# Reshaping a nanobody against chorismate lyase

The target is chorismate lyase from Haemophilus paracuniculus.

Target sequence: MIKLTDLDRFRAILQAPQNAHLNLPTNIAEWVDHQGSLTQKLLQVCGDLKVKISREEWVEISENPTACWLREVVLQCGNQNWVFAQTWIPKPTVENVAQSVLTLGDQPIGLWLFAQNPQRVDFQYGQDAETGLFYRHSHYLLHNYPLEIRELFLPDFTFKKD

Starting nanobody, the binder (numbered sequentially along the chain): QVQLVESGGGLVQPGGSLRLSCAASRSIASFLLTGWYRQAPGKERESVASHFIGESPDYADSVKGRFTISRDNAKNTVYLQMNSLKPEDTAVYYCTTRRGIFGPRSWGQGTQVTVSS

Backbone model:
Amino acid sequence: MIKLTDLDRFRAILQAPQNAHLNLPTNIAEWVDHQGSLTQKLLQVCGDLKVKISREEWVEISENPTACWLREVVLQCGNQNWVFAQTWIPKPTVENVAQSVLTLGDQPIGLWLFAQNPQRVDFQYGQDAETGLFYRHSHYLLHNYPLEIRELFLPDFTFKKD
Amino acid sequence: QVQLVESGGGLVQPGGSLRLSCAASRSIASFLLTGWYRQAPGKERESVASHFIGESPDYADSVKGRFTISRDNAKNTVYLQMNSLKPEDTAVYYCTTRRGIFGPRSWGQGTQVTVSS
């Protein structure tokens, strides 16, 4: 049950230049600082993980020479909204190494991406001051072409202890 | 926060060449955009060369065929090879980068290039 105003707030959190060095408890760090596919980690604790697409479109980005394909989803476990995720894929990346993302549908993009052994070349995480929600920004190269993934852990998500 | 340090500027006669270097404090393999701008006294800063990863470099008309942007990821360095220099190329040259699709550009402090007989 995600309203349009909630989506706009989540988008704003992921777009803000947040810079935080957090001393995270172990249970939170295991998720927020995870070095692999977040989707694969979610599948270990959710047997009914679903992808609900909120946006899929070409977006012109200020000061970039080319458009990006935006895939924006909510990852749901049962009836709970767990993660709001954006994958930003520049047009050269789509055209050269990622054309299949245009027709991916409701399949988790993380499974498709990580099967191709992408290189993570930058990673940041933080906590939104207003909402307290944790987020992560990952920059990848897929066969030397860039893409970015931004992920926000939503209020229904519980950082479980081992 | 990326720190950029330009070097390689100096005084050169018309028709000469210079190679500018821009050393980055972080790996440049993740940089989406690298480029060079210049600013002559009393003028606005203008783009000279830019390179979006995965595409061909773009150049200002005034430097096409004379200037070449390149990068060496192993050395975390971006270069500008400047050939057939003219007095009109006299300016402070700035290296610039953008690490991700979003976020601010980083700028160096600049290196002076003077082309004078």

All structures and outcomes described here come from model predictions, not from experiments.

## 1. A29T/E55Y/R99T/F102I

A29T/E55Y/R99T/F102I in the nanobody is predicted to have a neutral influence on binding. In CDR3, Thr99 gives up arginine's salt bridge to target Asp122 and forms a backbone hydrogen bond with target His139, while Ile102 rests on the same target residues as phenylalanine: Ile61, Trp88 and Arg150. In CDR2, Tyr55 keeps target Pro92 and also reaches Tyr145. Thr29 in CDR1 only grazes the target. Gains and losses may cancel, and the starting design remains the current lead.

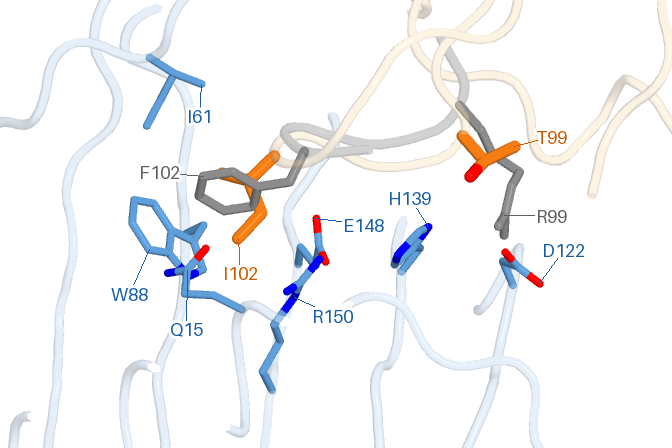
F102I and R99T near target Trp88, Arg150, Asp122 and His139, with old side chains in gray, new ones in orange and target residues in blue. In every panel, a dashed line is a polar contact in that particular model; only those that persist from model to model count as bonds in the text.

## 2. G100S/F102L/P104R/R105N

With the CDR3 changes G100S/F102L/P104R/R105N, predicted affinity stays at the level of the current lead. Ser100 adds a hydrogen bond to target Arg150, and Leu102 trades target Ile61 for Gln15. Asn105 loses the salt bridge to target Glu63, and the binder's hydrogen bonds to Asn64 also disappear. Arg104, like the proline before it, finds no lasting partner. The lost polar contacts seem dispensable in this combination, but the changes are not kept.

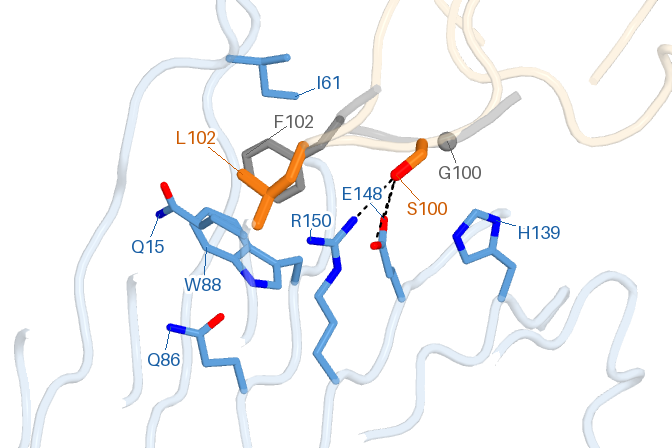
F102L and G100S with target Gln15, Ile61, Trp88 and Arg150.

## 3. F102L

Following F102L alone, the modelled complex shows unchanged binding. The smaller leucine lets go of target Ile61 but still lies against Trp88 and Arg150, and binder Arg98 picks up a hydrogen bond to the backbone of target Ser62. This patch apparently accepts an aliphatic side chain in place of a ring. The current lead stands.

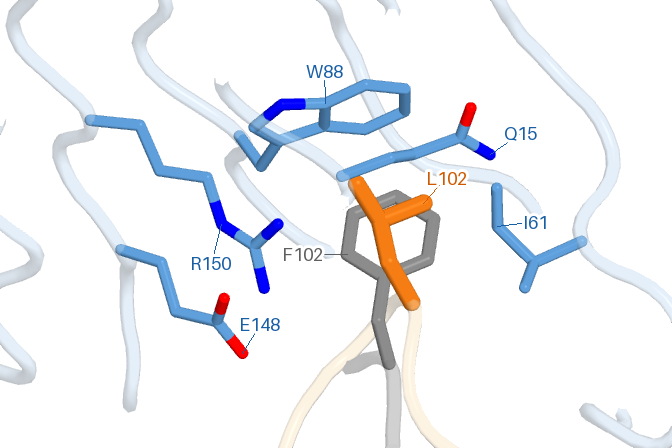
F102L beside target Ile61, Trp88 and Arg150.

## 4. I101L

I101L is expected to leave binding as is. In CDR3, Ile101 nestles among target Ile61, Cys68, Trp88, Pro90 and Glu148, with backbone hydrogen bonds to Asn64 and Glu148. Leucine retains Ile61, Cys68, Trp88 and the Glu148 bond, which may be enough to hold the loop. The variant is set aside.

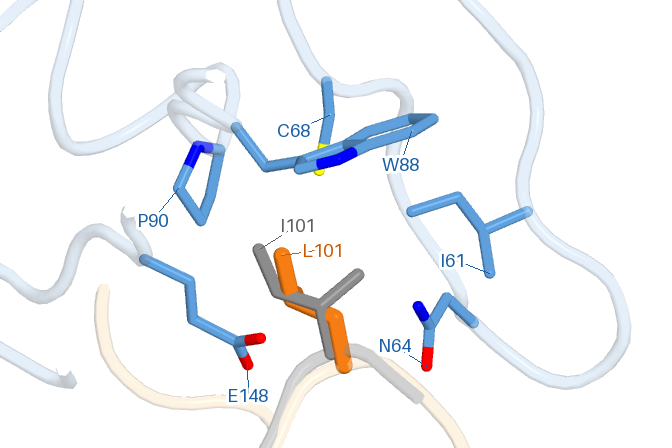
I101L among target Ile61, Asn64, Cys68, Trp88, Pro90 and Glu148.

## 5. R26K/R99F/G100S/I101Q

R26K/R99F/G100S/I101Q has no predicted net effect on binding. Lys26 in CDR1 conserves the positive charge and the salt bridge to target Asp122. Phe99 replaces its own salt bridge with packing against target Asp122 and His139, and Ser100 hydrogen-bonds to target Glu148. Gln101 still touches target Cys68 and Trp88 and hydrogen-bonds to Asn64, suggesting that this site has room for a polar group. None of these changes is carried forward.

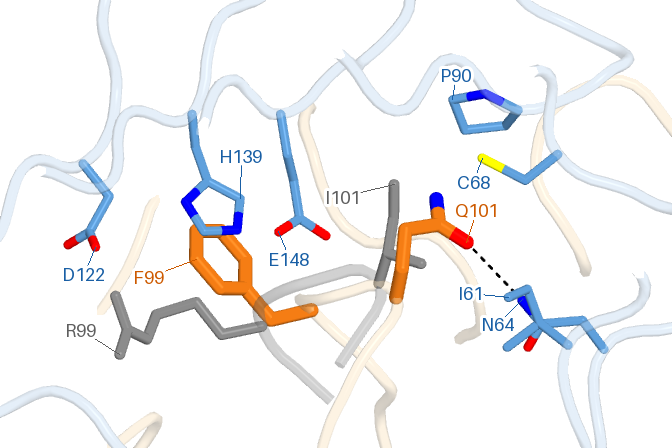
I101Q and R99F with target Asn64, Cys68, Asp122, His139 and Glu148.

## 6. L32Q/I53D/G100A/R105K

For L32Q/I53D/G100A/R105K, predicted affinity falls below that of the current lead. The variant has no reliable docked structure, so only the old contacts offer clues. Leu32 in CDR1 and Ile53 in CDR2 both cover target Pro146, and a polar amide and a charged carboxylate may suit that nonpolar ring poorly. Ala100 and Lys105 are milder substitutions, but their share cannot be separated. The variant is dropped.

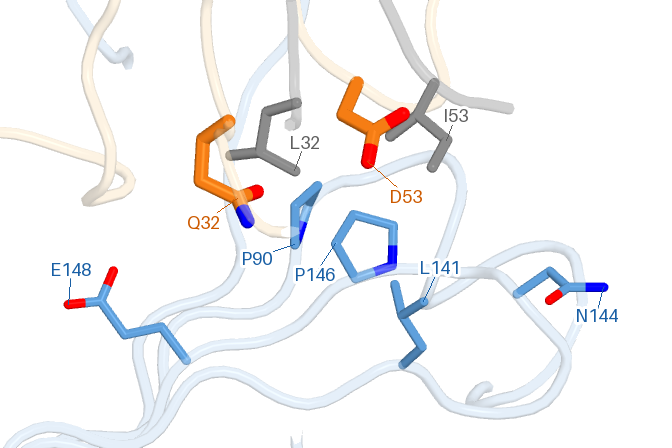
I53D and L32Q near target Pro90, Leu141 and Pro146.

## 7. R26Y/S30I/L33N/I101Y

After R26Y/S30I/L33N/I101Y, the complex is predicted to show impaired binding, and its geometry is uncertain. Tyr26 lacks the charge that pairs Arg26 with target Asp122. Ile30 adds bulk where serine meets target Val121, and Tyr101 may be too large for a site that accepts leucine or glutamine. Leu33 only brushes target Glu63, so asparagine there could matter more to the shape of CDR1. Any of these might contribute, and the current lead is retained.

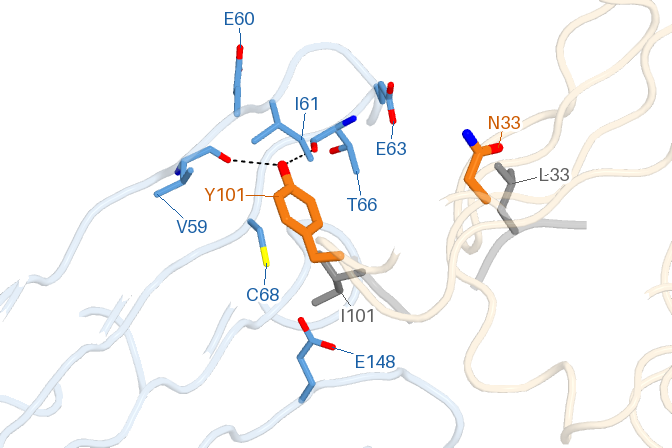
I101Y and L33N near target Ile61, Glu63, Cys68 and Glu148.

## 8. S30N/I53T/R98N/G100A

S30N/I53T/R98N/G100A is expected to weaken binding. In the current lead, CDR3 Arg98 forms a salt bridge with target Glu63 and a hydrogen bond with Asn64, and the short, neutral asparagine cannot supply that charge. The variant also alters the binder residues facing target Val121 and Pro146 and stiffens position 100. With no dependable model of the complex, the lost charge is only one candidate cause. The changes are discarded.

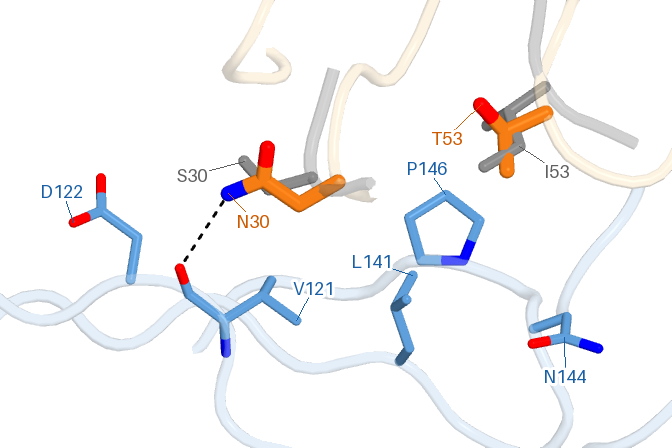
I53T and S30N near target Val121, Asp122 and Pro146.

## 9. I53V

I53V in CDR2 is computed to be neutral for binding. Valine is one carbon shorter than isoleucine and still sits on target Pro146, although binder Ile101 slips off target Pro90. A small branched side chain seems sufficient at position 53. The current lead stays.

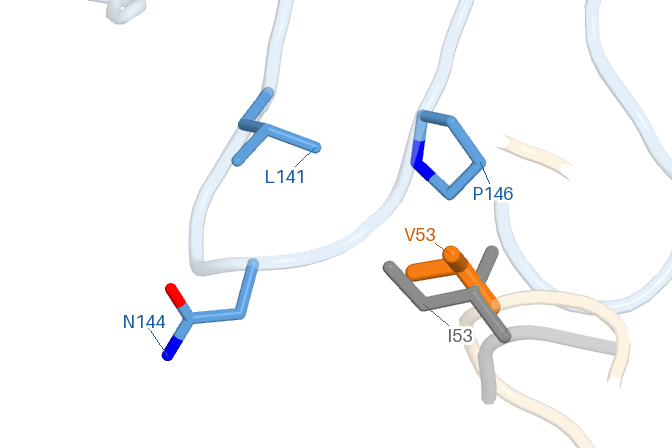
I53V beside target Leu141, Asn144 and Pro146.

## 10. A29P/S30R/F52I/G54R

A29P/S30R/F52I/G54R lowers predicted affinity relative to the current lead, and the variant cannot be placed on the target with confidence. Phe52 in CDR2 spreads across target Pro65, Thr66, Pro90 and Pro92, a surface that isoleucine may cover less well. Arginines add bulk and charge near target Val121 and Tyr145, while Pro29 restricts the CDR1 backbone. The cause remains unresolved, and the variant is dropped.

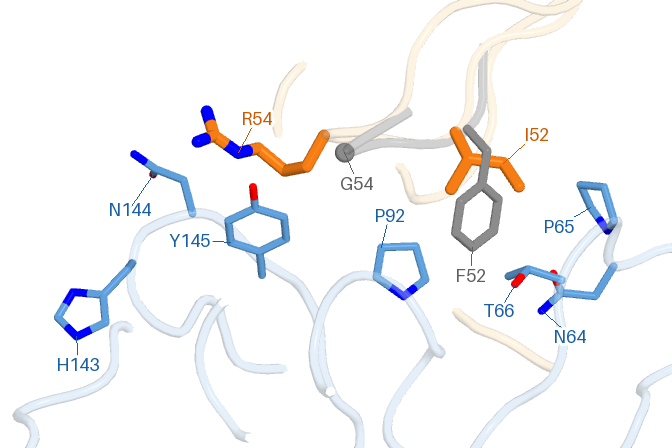
F52I and G54R with target Pro65, Thr66, Pro92 and Tyr145.

## 11. G100S

Following G100S on its own, predicted binding is unchanged. Glycine only skims target His139 and Glu148, and serine does little more, coming lightly against Arg150 as well. The hydrogen bonds it makes in variants 2 and 5 do not appear. The position evidently tolerates a side chain, but this one seems to add too little, and it is not kept.

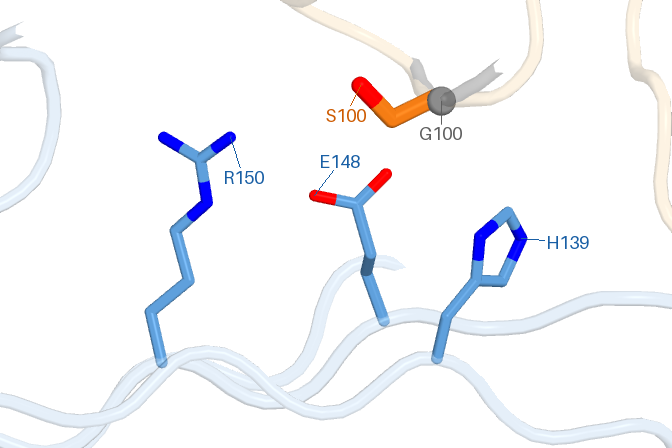
G100S facing target His139, Glu148 and Arg150.

## 12. R99I

R99I is expected to leave binding where it is. Isoleucine loses the salt bridge to target Asp122 and makes only faint contact with Asp122 and His139. Together with variants 1 and 5, this suggests that the Arg99 salt bridge contributes little, perhaps because exposed charges interact nearly as well with water. Arg99 stays in the current lead.

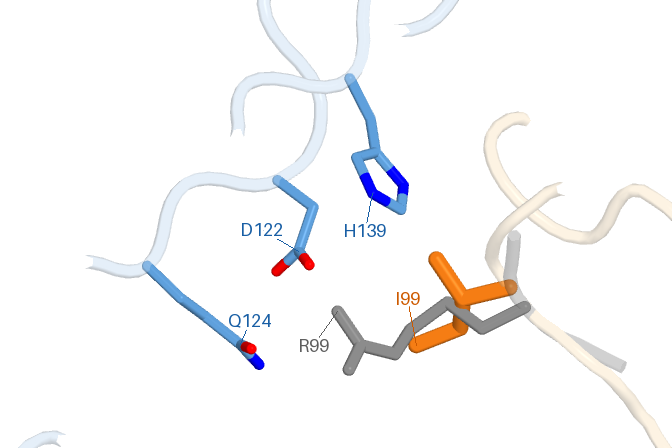
R99I near target Asp122, Gln124 and His139.

## 13. F102Y

F102Y is predicted to neither favor nor disfavor binding. Tyrosine keeps target Ile61 and Trp88 and exchanges Arg150 for Gln15. Binder Arg99 gains contacts with target Gln124 and His139, while binder Ser30, Phe52 and Glu55 each lose some packing. The added hydroxyl seems to redistribute contacts without net benefit, so the starting design is still the current lead.

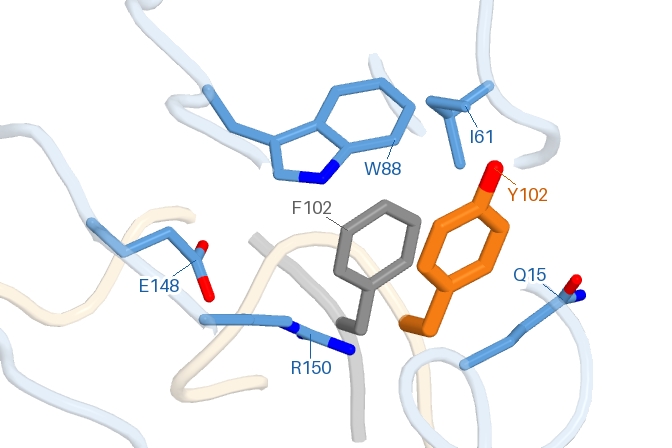
F102Y with target Gln15, Ile61, Trp88 and Arg150.

## 14. A29R/I53T/E55S/G100F

With A29R/I53T/E55S/G100F, predicted affinity improves over the current lead. Where glycine makes almost no contact, Phe100 lies across target Asp122, Gln124, His137, His139 and Glu148. These strand residues are polar, but histidine rings and side-chain carbons can provide a platform for an aromatic ring.

Arg29, replacing an alanine that grazes target Leu141, reaches Gln119 with a hydrogen bond. Thr53 stays on target Pro146, and Ser55 largely withdraws from Pro92. The new packing at position 100 is a plausible source of the gain, though no variant tests it alone. This variant becomes the current lead, with all its changes.

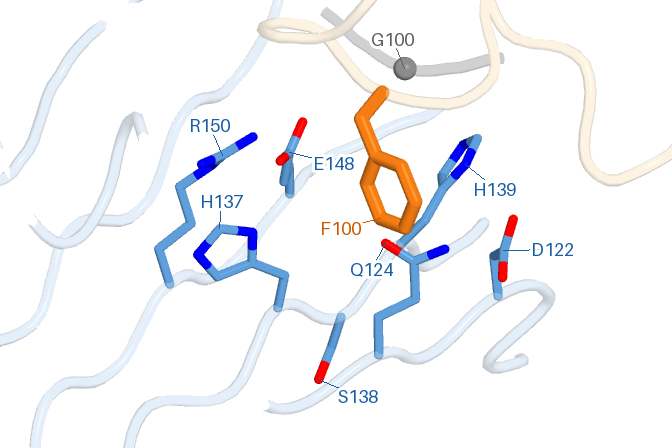
G100F against target Asp122, Gln124, His137, His139 and Glu148.

## 15. L32Y

Following L32Y, the modelled complex shows improved binding. Leucine touches target Pro146, whereas the longer tyrosine spans Pro146 and Pro90. Aromatic rings pack well against proline, which probably explains the benefit. The neighbors adjust too: binder Phe52 moves from target Thr66 and Pro90 to Asn64, Ile101 trades target Ile61 for Pro90, and Arg99 hydrogen-bonds to target Gln124. Tyr32 joins the current lead.

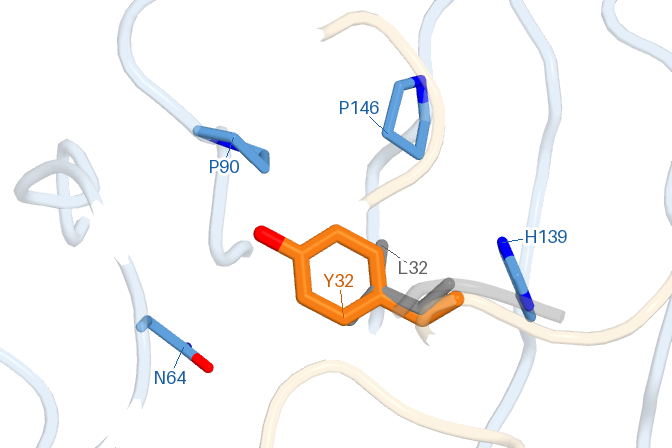
L32Y with target Asn64, Pro90, His139 and Pro146.

## 16. S30A/F31L/R98N/F100Y

S30A/F31L/R98N/F100Y is expected to weaken binding greatly, and no trustworthy complex emerges. As in variant 8, Asn98 removes the charge facing target Glu63. Tyr100 adds a hydroxyl to a ring already surrounded by target residues, possibly crowding it. Ala30 alters a residue that packs against target Val121 and Asp122, and Leu31 replaces a ring that only brushes target His139. The recurrence of R98N makes it a suspect without proving it responsible. The current lead is kept.

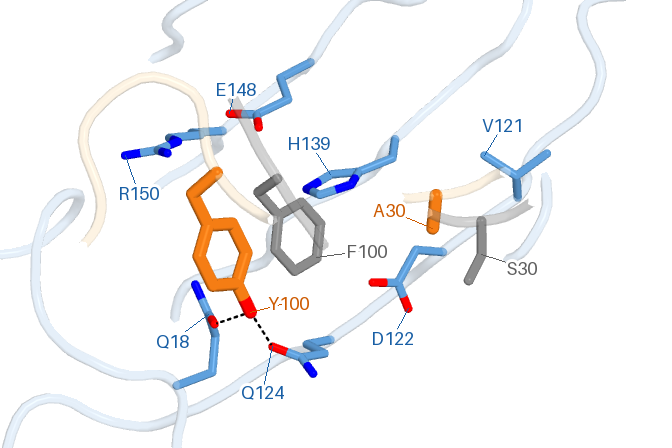
F100Y and S30A near target Val121, Asp122, Gln124, His139 and Glu148.

## 17. F102I

F102I in CDR3 is predicted to favor binding. Isoleucine gives up target Gln15 but keeps Ile61, Trp88 and Arg150, and it adds a backbone hydrogen bond to Glu148 alongside the existing one to Arg150. Binder Ile101 shifts from target Trp88 to Pro146.

Side chains branched at the beta carbon favor an extended backbone, which may help CDR3 align with this target strand. The same change brings no net gain in variant 1, so its value may depend on the surrounding residues. Ile102 enters the current lead.

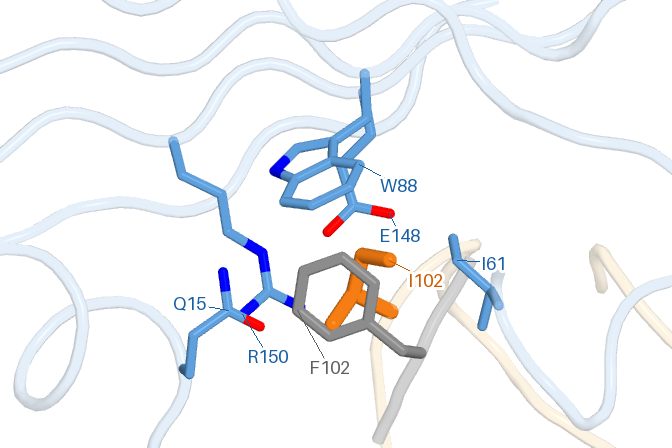
F102I beside target Ile61, Trp88, Glu148 and Arg150.

## 18. I102L

For I102L, predicted affinity drops relative to the current lead. Leucine packs against the same target Ile61, Trp88 and Arg150, but the backbone hydrogen bond to Arg150 is lost, as is the bond from binder Arg99 to target Gln124. Since these isomers differ only in where they branch, shape is the likely cause. The result fits variant 3, where leucine merely matches phenylalanine. Ile102 is retained.

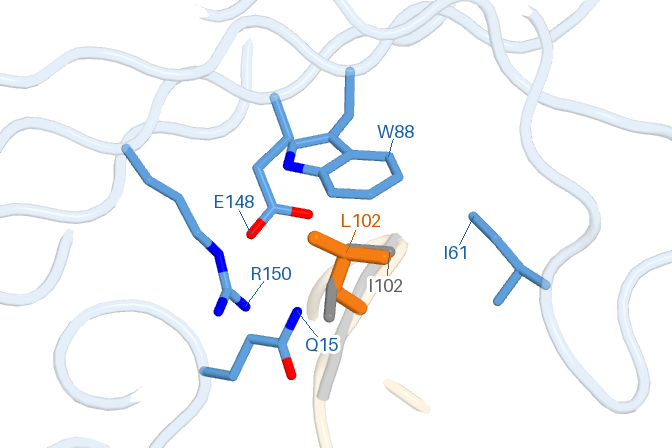
I102L beside target Ile61, Trp88, Glu148 and Arg150.

## The resulting design

The best design overall is variant 17, which carries A29R/L32Y/I53T/E55S/G100F/F102I. It is predicted to bind far better than the starting nanobody, and its interface is modelled with confidence.

Final sequence: QVQLVESGGGLVQPGGSLRLSCAASRSIRSFYLTGWYRQAPGKERESVASHFTGSSPDYADSVKGRFTISRDNAKNTVYLQMNSLKPEDTAVYYCTTRRFIIGPRSWGQGTQVTVSS

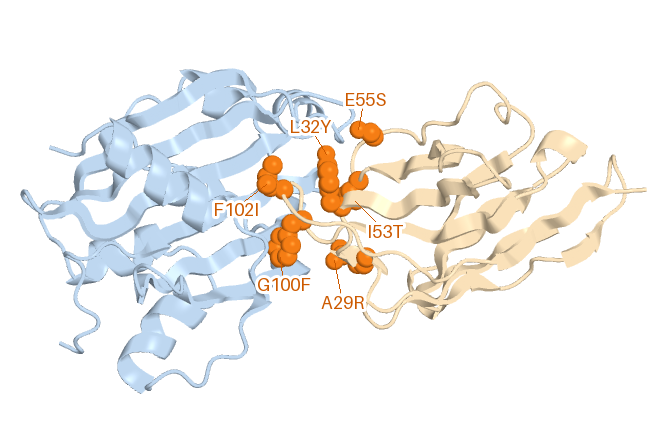
The whole final complex, with the target in pale blue, the binder in pale orange and the side chains that differ from the start as orange spheres.

## What this target wants from a binder

The predictions favor a CDR3 that packs closely against the target's strands. Binder Phe100 covers the surface around target His137 and His139, although its benefit is seen only alongside other changes. Ile101 and Ile102 make backbone hydrogen bonds to target Asn64, Glu148 and Arg150. Position 101 accepts leucine or, in combination, glutamine. In the final setting, position 102 prefers isoleucine to phenylalanine or leucine against target Ile61 and Trp88.

Around the target's prolines, the predictions favor binder Tyr32 across Pro90 and Pro146, with a small branched residue at position 53 and Phe52 kept against Pro65. Positive side chains meet the target's acidic residues: Arg98 and Arg105 at Glu63, and Arg26 and Arg99 at Asp122. Of these, Arg98 looks the most prudent to preserve, while Arg99 and Arg105 appear replaceable. Binder Arg29 adds a hydrogen bond to target Gln119.

The changes to treat with caution are loss of the charge at binder position 26 or 98, glutamine at 32 with aspartate at 53, tyrosine at 100 or 101, and replacement of Ser30 or Phe52. Each appears only in combinations predicted to bind more weakly, so its individual cost is unknown.